Researcher: A proline in an exposed loop marks this site, with several nanobody side chains gathered around it. The target is a cupin domain-containing protein from Actinomycetota, possibly a single domain of it.

Target sequence: MGATLYELAPDAPETRMHMHFGAEEMFFVLSGRPLFRNQQGNEELAPGDFVFCPEGRAGLHTFSNPTEEPAQILAISAGSFPDVVAYPEHGYAWVATRDPDPELLARGGDPGIIARFEIPIE

Starting nanobody: QVQLVESGGGLVQAGGSLRLSCAASGRTSNIYYMAWFRQAPGKEREFVAAVNVNENIKYADSVKGRFTISRDNAKNTVFLQMNSLKPEDTAVYYCAAIAWDYGSLPPRFKVYWGQGTQVTVSS

Predicted structure:
């Protein structure tokens, strides 16, 4: 289980919409009015709001901050590795590990990514 | 952030020994691997040795039996003992740390590099 505090700058563009097949996430808004997007559309959030992103398609999400104020979001996650993270709008997925391979750094690789592959663009 | 400082490089005769040190400072609790790489002029950077938090150790085939990686957990320092040095070991040696970065969305490993230390093995 992990927790991360994210700060979205004013006018921050969307992160890449993604889903996890090995993790679930909860996002709690501490300040600002970030824009949350999932399969049902956009929703402006406010301090005290939270959203739950389960594993799989039901948990597809992205955030942006189309405001002149910064936004702070506490992300809480739980899951297991390897995790599969898919980016349907960009047509790829990857398999992430908590057992990285340091040898990959010599070739400019990402030590935490076991595999990358294409998926249908949505 | 993690900062890495290497030391212990220098000039040594073939067959000799050197001990490199790499001290990590800053946000070190998330470091999963500490590793050594080297790069000779005109060549690609190559893996030398690594040790993780569970004391699992990896070596490149070219250094097995001659080099030993170890760490001092209390000081977040990793060492590379280099014995039976050959002219082919001449390179800039870099320390690297692989740390889990909870600041990424989604979280992922991030890599920090030291400035490098020169090792020169003369024949």
């Amino acid at each position: 289980m992990g927790a991360t505090l994210y700060e979205l700058a004013p006018d921050a563009p969307e992160t890449r919409m993604h889903m996890h097949f090995g993790a679930e996430e909860m996002f709690f808004v501490l300040s600002g009015r970030p824009l949350f997007r999932n399969q049902q559309g956009n929703e402006e959030l406010a301090p005290g709001d939270f959203v739950f992103c389960p594993e799989g398609r039901a948990g597809l999400h992205t955030f942006s901050n189309p405001t002149e104020e910064p936004a702070q979001i506490l992300a809480i996650s739980a899951g297991s590795f390897p995790d599969v993270v898919a980016y349907p709008e960009h047509g790829y997925a990857w398999v992430a590990t908590r057992d990285p391979d340091p040898e990959l750094l010599a070739r400019g690789g990402d030590p935490g990514i076991i595999a990358r592959f294409e998926i249908p663009i949505e | 952030q993690v900062q890495l400082v290497e030391s212990g490089g220098g000039l040594v005769q073939a067959g000799g020994s050197l001990r490199l040190s790499c001290a990590a400072s800053g946000r070190t609790s998330n470091i999963y691997y500490m590793a050594w790489f080297r790069q000779a002029p005109g060549k690609e950077r190559e893996f030398v040795a690594a040790v993780n938090v569970n004391e699992n150790i990896k070596y490149a085939d070219s250094v097995k039996g001659r080099f030993t990686i170890s760490r001092d957990n209390a000081k977040n320092t990793v060492f590379l003992q280099m014995n039976s040095l050959k002219p082919e070991d001449t390179a800039v040696y870099y320390c690297a740390a692989i740390a889990w970065d909870y600041g990424s969305l989604p979280p992922r490993f991030k890599v920090y590099w030291g400035q490098g230390t020169q090792v020169t093995v003369s024949s």

Modeller: That proline is target P100; numbering runs sequentially along each chain, not by an antibody scheme. Every structure and effect on binding here is a computational judgement, not a measurement.

Researcher: The first candidate mutates the binder with K58R, I98L, R108S and F109L. K58 and R108 form salt bridges with target D101 and D110, while I98 and F109 flank target P100. Is binding up, down or flat?

Modeller: Predicted down, so the start remains the incumbent. No reliable pose emerges, and the blame can't be divided among the mutations.

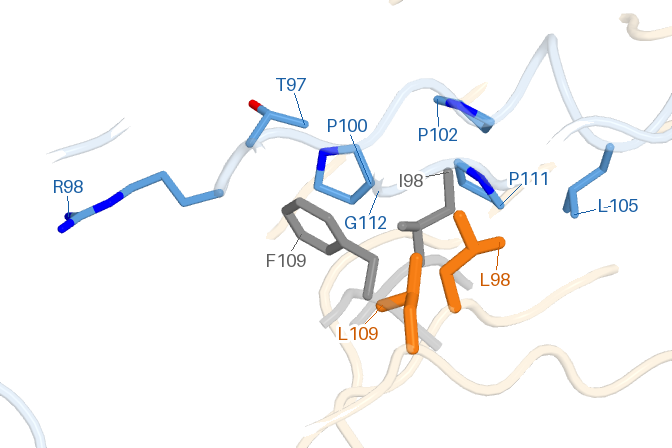
I98L and F109L near target P100, L105 and P111, with old side chains gray, new ones orange and target residues blue. In every panel, a dashed line is a polar contact in that particular model; the discussion ignores those that don't recur across predictions.

Researcher: In CDR3, S104 has a backbone hydrogen bond to target Y6, and binder L105 rests against target Y6, T15 and F27. After S104L and L105M, how well does it bind?

Modeller: Probably better, by prediction, and this becomes the incumbent. L104 only grazes target Y6, M105 meets target Y6, T15 and F63, and binder R108 gains target W94. Flexible methionine may fit this aromatic patch better, though neither mutation is isolated.

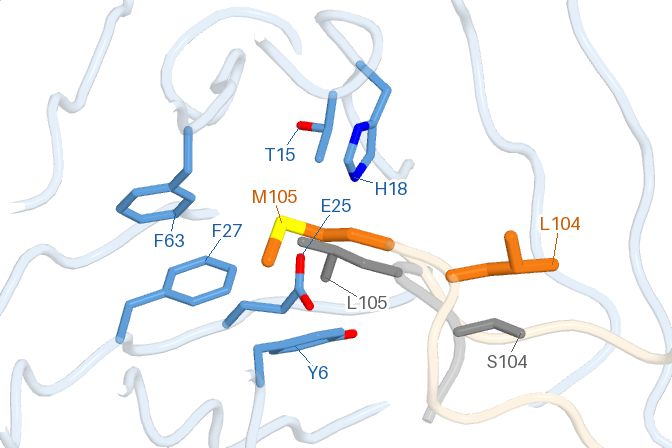
L105M and S104L beside target Y6, T15, F27 and F63.

Researcher: With W100R, Y102T, M105G and F109W, is the complex more or less stable? W100 lies on target R98, Y102 on target T4, M105 in that patch, and F109 on target R98 and P100.

Modeller: About equally stable as modelled, so the incumbent stays. R100 has no lasting partner, and T102 and G105 just brush the target. However, W109 covers target P100 and P111, binder Y32 hydrogen-bonds to target D99, and binder L104 meets target Y6 and L8. Gains may offset losses.

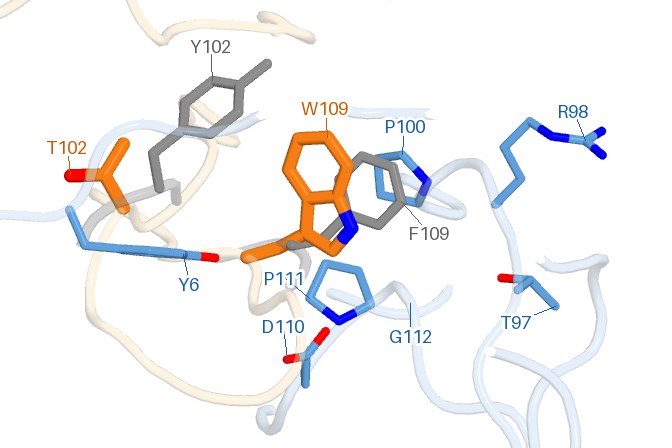
F109W and Y102T with target Y6, P100 and P111.

Researcher: Would K58Q, G103S, F109W and V111A loosen its grip? K58 contacts target D101 and P102, G103 has no steady partner, F109 touches target R98 and P100, and V111 touches target L105 and P111.

Modeller: No, its predicted grip tightens, and all four carry forward. W109 hydrogen-bonds to the backbone of target R98, which phenylalanine's ring cannot do, and lies against target P100, P111 and G112. Q58 trades the salt bridge for a hydrogen bond to target E103. A111 keeps target L105, S103 stays free, and binder W100 leaves target R98. The tryptophan at 109 plausibly helps, but it also appeared in the previous, neutral candidate.

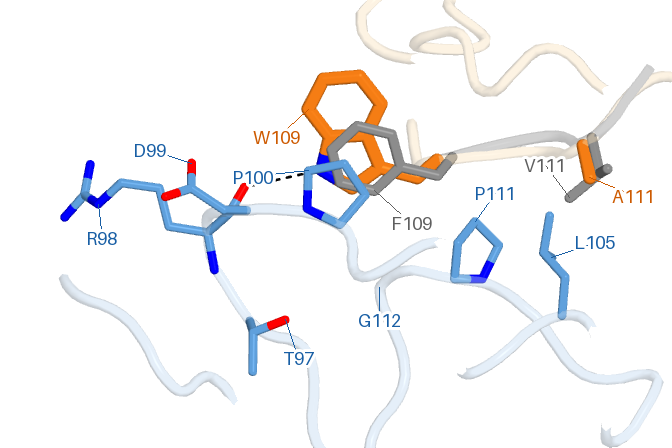
F109W and V111A near target R98, P100, L105 and P111.

Researcher: Binder P106 sits against target H18 and H20, and binder R108 against target W94 and D110. Up, down or flat after P106W and R108V?

Modeller: Sharply down in the prediction. W106 contacts target W94 instead of the histidines, V108 holds nothing steadily, and extra packing by binder M105 doesn't compensate. Losing proline's compact, rigid ring may matter, as may shortening residue 108.

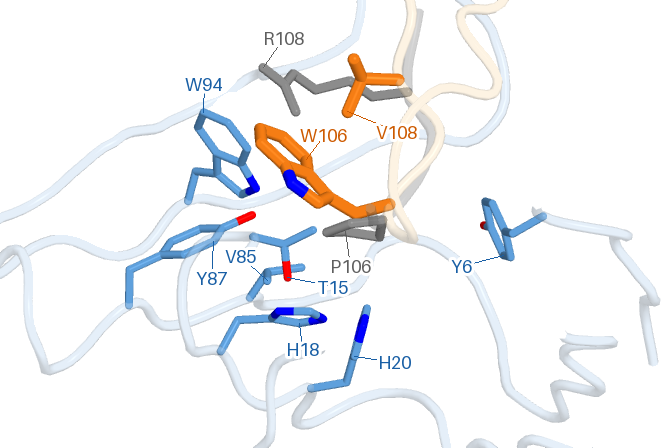
P106W and R108V with target H18, H20 and W94.

Researcher: How well does it bind after L104I and P106L? In the incumbent, L104 has a backbone hydrogen bond to target Y6, and P106 has the target's histidine pair.

Modeller: Far less well, the model suggests. It finds no trustworthy pose, so contacts can't explain this, but two setbacks involving binder P106 suggest that the proline shapes the loop.

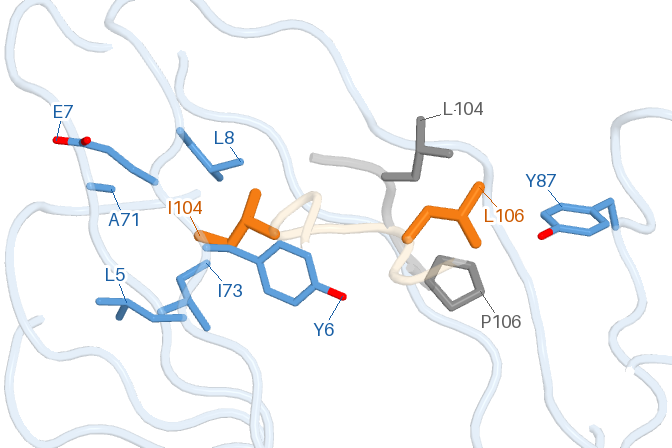
L104I and P106L laid onto the incumbent's pose, near target Y6, L8 and Y87.

Researcher: Binder Y32 touches target P100, and binder I98 nestles among target P100, P102, L105 and P111. Would Y32H and I98H make the complex more or less stable?

Modeller: Much less stable, as computed, with no dependable placement. A polar histidine probably suits isoleucine's greasy surroundings poorly, though Y32H may contribute.

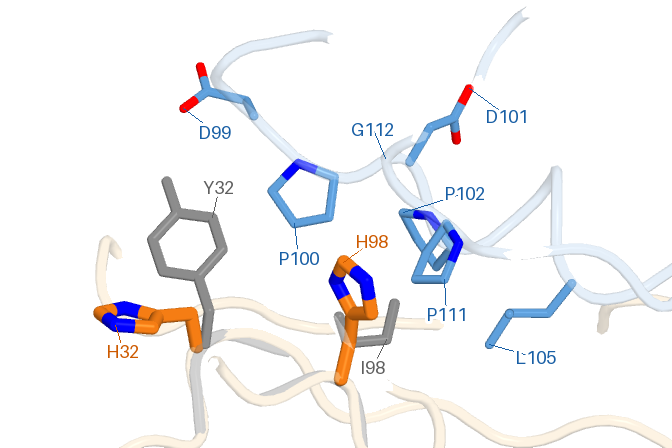
I98H and Y32H laid onto the incumbent's pose, beside target P100, P102 and L105.

Researcher: Does it lose grip with Q58R, I98L, M105P and W109L? Q58 contacts target P102 and E103, I98 the target's prolines, M105 its aromatic patch, and W109 its R98 backbone and P100.

Modeller: Yes, the expected grip loosens greatly, and the pose is unresolved. Leucine at 109 can't donate tryptophan's hydrogen bond, and another proline could distort CDR3, but these are guesses.

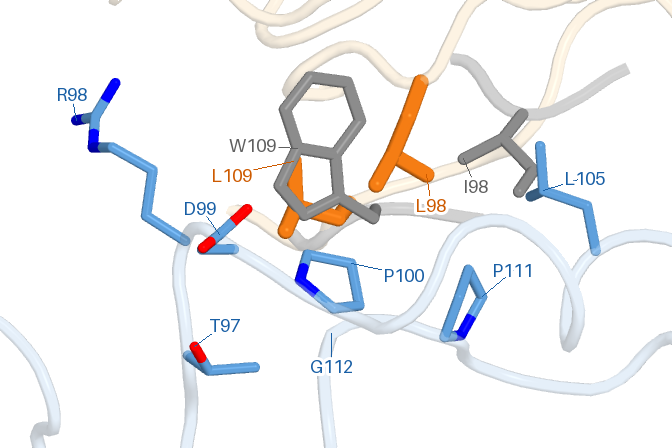
W109L and I98L around target R98, P100 and P111.

Researcher: Y32R and R108L replace the tyrosine on target P100 and the arginine on target W94 and D110. Is binding up, down or flat?

Modeller: Flat by prediction, so neither is kept. R32 retains target P100 and adds a salt bridge to target D99. L108 retains target W94 but forms no salt bridge. Either one charge pair replaces the other, or covering that tryptophan matters more than charge.

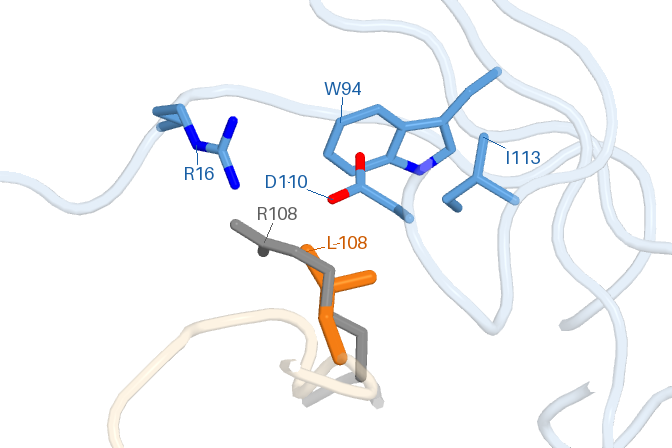
R108L beside target W94 and D110.

Researcher: How does it bind after Y32F, Y33M, Y102M and L104P? Y32 touches target P100, Y33 target P100 and P102, and Y102 target T4, while L104 has its backbone bond to target Y6.

Modeller: Probably better, as modelled, making this the new incumbent. F32 lies on target D99 and P100, M33 on target P102 and M102 on target T4, while P104 skims target Y6. Binder F37 gains target P102 and binder P107 gains target Y6, though some contacts go, including binder Q58's hydrogen bond. Less polar side chains and a stiffer loop might help; the contacts alone don't settle it.

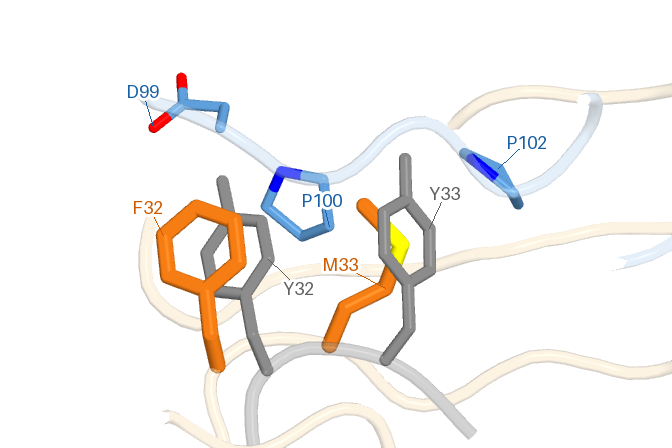
Y33M and Y32F against target D99, P100 and P102.

Researcher: Binder F32 now touches target D99 and P100, and binder M105 touches target Y6, T15, F27 and F63. More or less stable with F32Y and M105D?

Modeller: Less stable, the prediction says. Y32 keeps only target P100. D105 gains a salt bridge and hydrogen bonds with target R16 but leaves the aromatic rings. Those polar bonds apparently don't repay the lost packing.

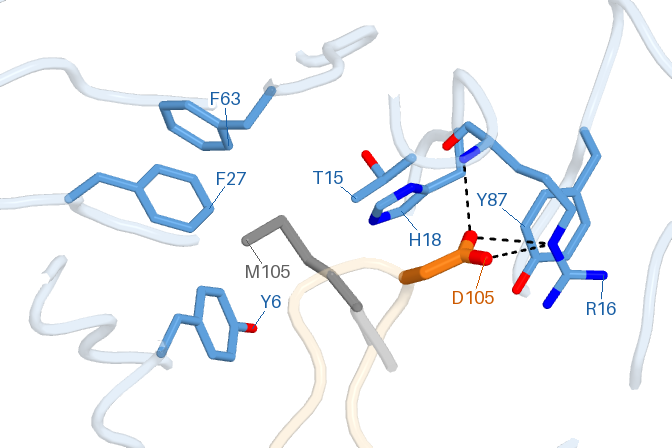
M105D with target Y6, R16, F27 and F63.

Researcher: Would F32L, I98L, M105R and P107Y cost it grip? F32 contacts target D99 and P100, I98 target P100, L105 and P111, M105 the aromatic patch, and P107 target Y6.

Modeller: Yes, its computed grip is far looser. Without a credible pose, I can only suspect the charge at binder 105 or the bulk at 107, alongside the altered branching at 98.

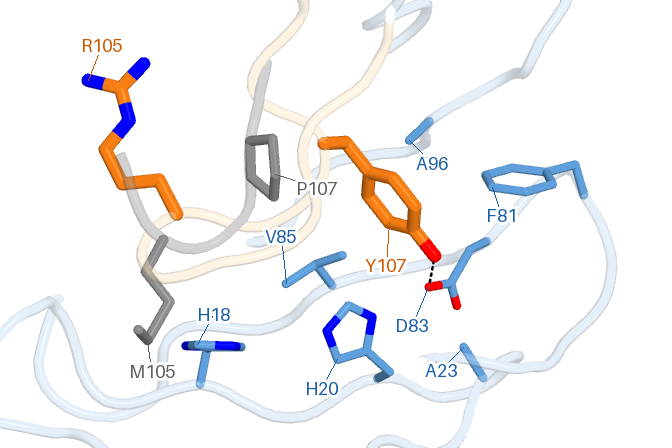
P107Y and M105R near target H18, H20, F81 and D83.

Researcher: Take F32Y, I98L, P107Y and R108Y. F32 and I98 border target P100, P107 touches target Y6, and R108 holds target W94 and D110. Up, down or flat?

Modeller: Predicted binding is far down, and the pose shifts. Y32 loses target D99, L98 loses target L105, Y107 hardly reaches target D110, and Y108 moves to target F81, D83 and A96. Binder M105 and P106 shed contacts too, suggesting that two large rings displace the loop.

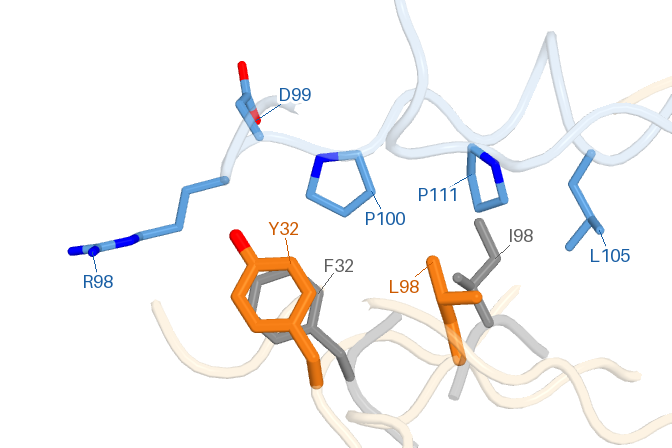
I98L and F32Y near target D99, P100, L105 and P111.

Researcher: How well does it bind with just P107Y and R108T, replacing the proline on target Y6 and the arginine on target W94 and D110?

Modeller: Much less well, by prediction. Neither new residue finds a stable contact, and binder P106 swaps target H20 for Y87. Since the candidate with R108L held level, the lost salt bridge seems an incomplete explanation; the proline or the packing on target W94 may matter more.

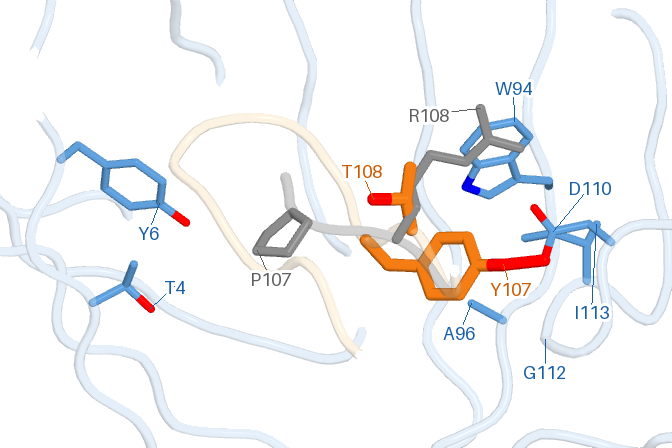
P107Y and R108T with target Y6, W94 and D110.

Researcher: Is the complex more or less stable with Q58I, P107I, W109A and A111F? Q58 touches target P102, P107 target Y6, W109 target R98 and P100, and A111 target L105.

Modeller: Far less stable as modelled, with no convincing pose. Removing the tryptophan ring and the proline are plausible causes, neither isolated.

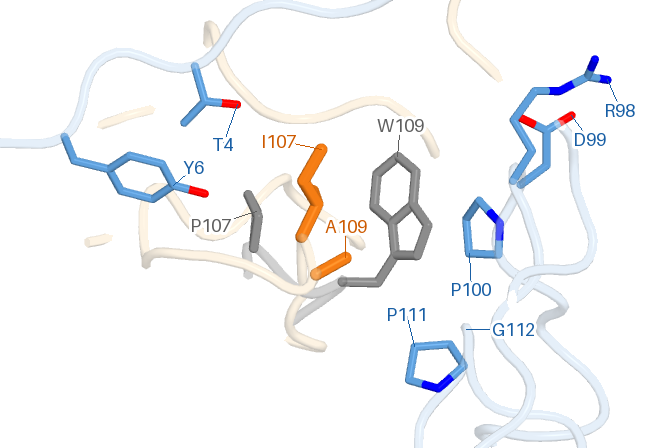
W109A and P107I laid onto the incumbent's pose, near target Y6, R98 and P100.

Researcher: Which design comes out best?

Modeller: The incumbent carrying Y32F, Y33M, K58Q, Y102M, G103S, S104P, L105M, F109W and V111A. It is predicted to bind far better than the start, with moderate confidence in its interface.

Final sequence: QVQLVESGGGLVQAGGSLRLSCAASGRTSNIFMMAWFRQAPGKEREFVAAVNVNENIQYADSVKGRFTISRDNAKNTVFLQMNSLKPEDTAVYYCAAIAWDMSPMPPRWKAYWGQGTQVTVSS

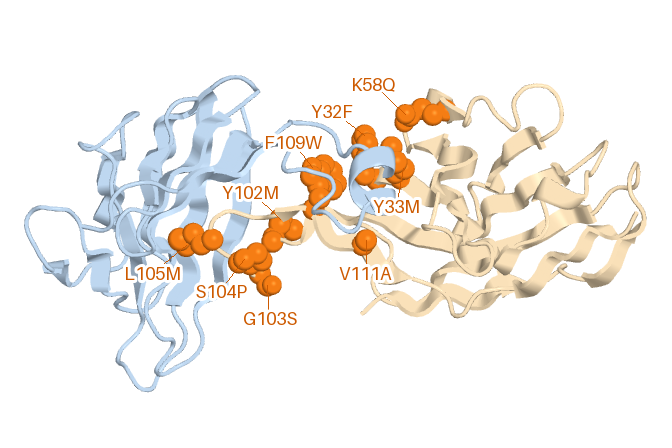
The whole final complex, with the target pale blue, the binder pale orange and side chains that differ from the start as orange spheres.

Researcher: What does this target want from a binder?

Modeller: The predictions favor largely nonpolar cover over target P100, P102 and L105, supplied by binder F32, M33, I98 and A111 and framework F37, F47 and W113. Binder 109 suits an aromatic ring, with tryptophan adding a hydrogen bond to the target backbone. They also favor flexible, hydrophobic binder M105 in the aromatic patch, prolines at 106 and 107 against target H18, H20 and Y6, and a residue at 108 that reaches target W94, such as arginine or leucine.

They disfavor replacing binder I98, even with leucine, swapping either of those prolines for something bulky, putting charge at 105, or shrinking 109. The mutations all came in groups, so each preference remains an inference.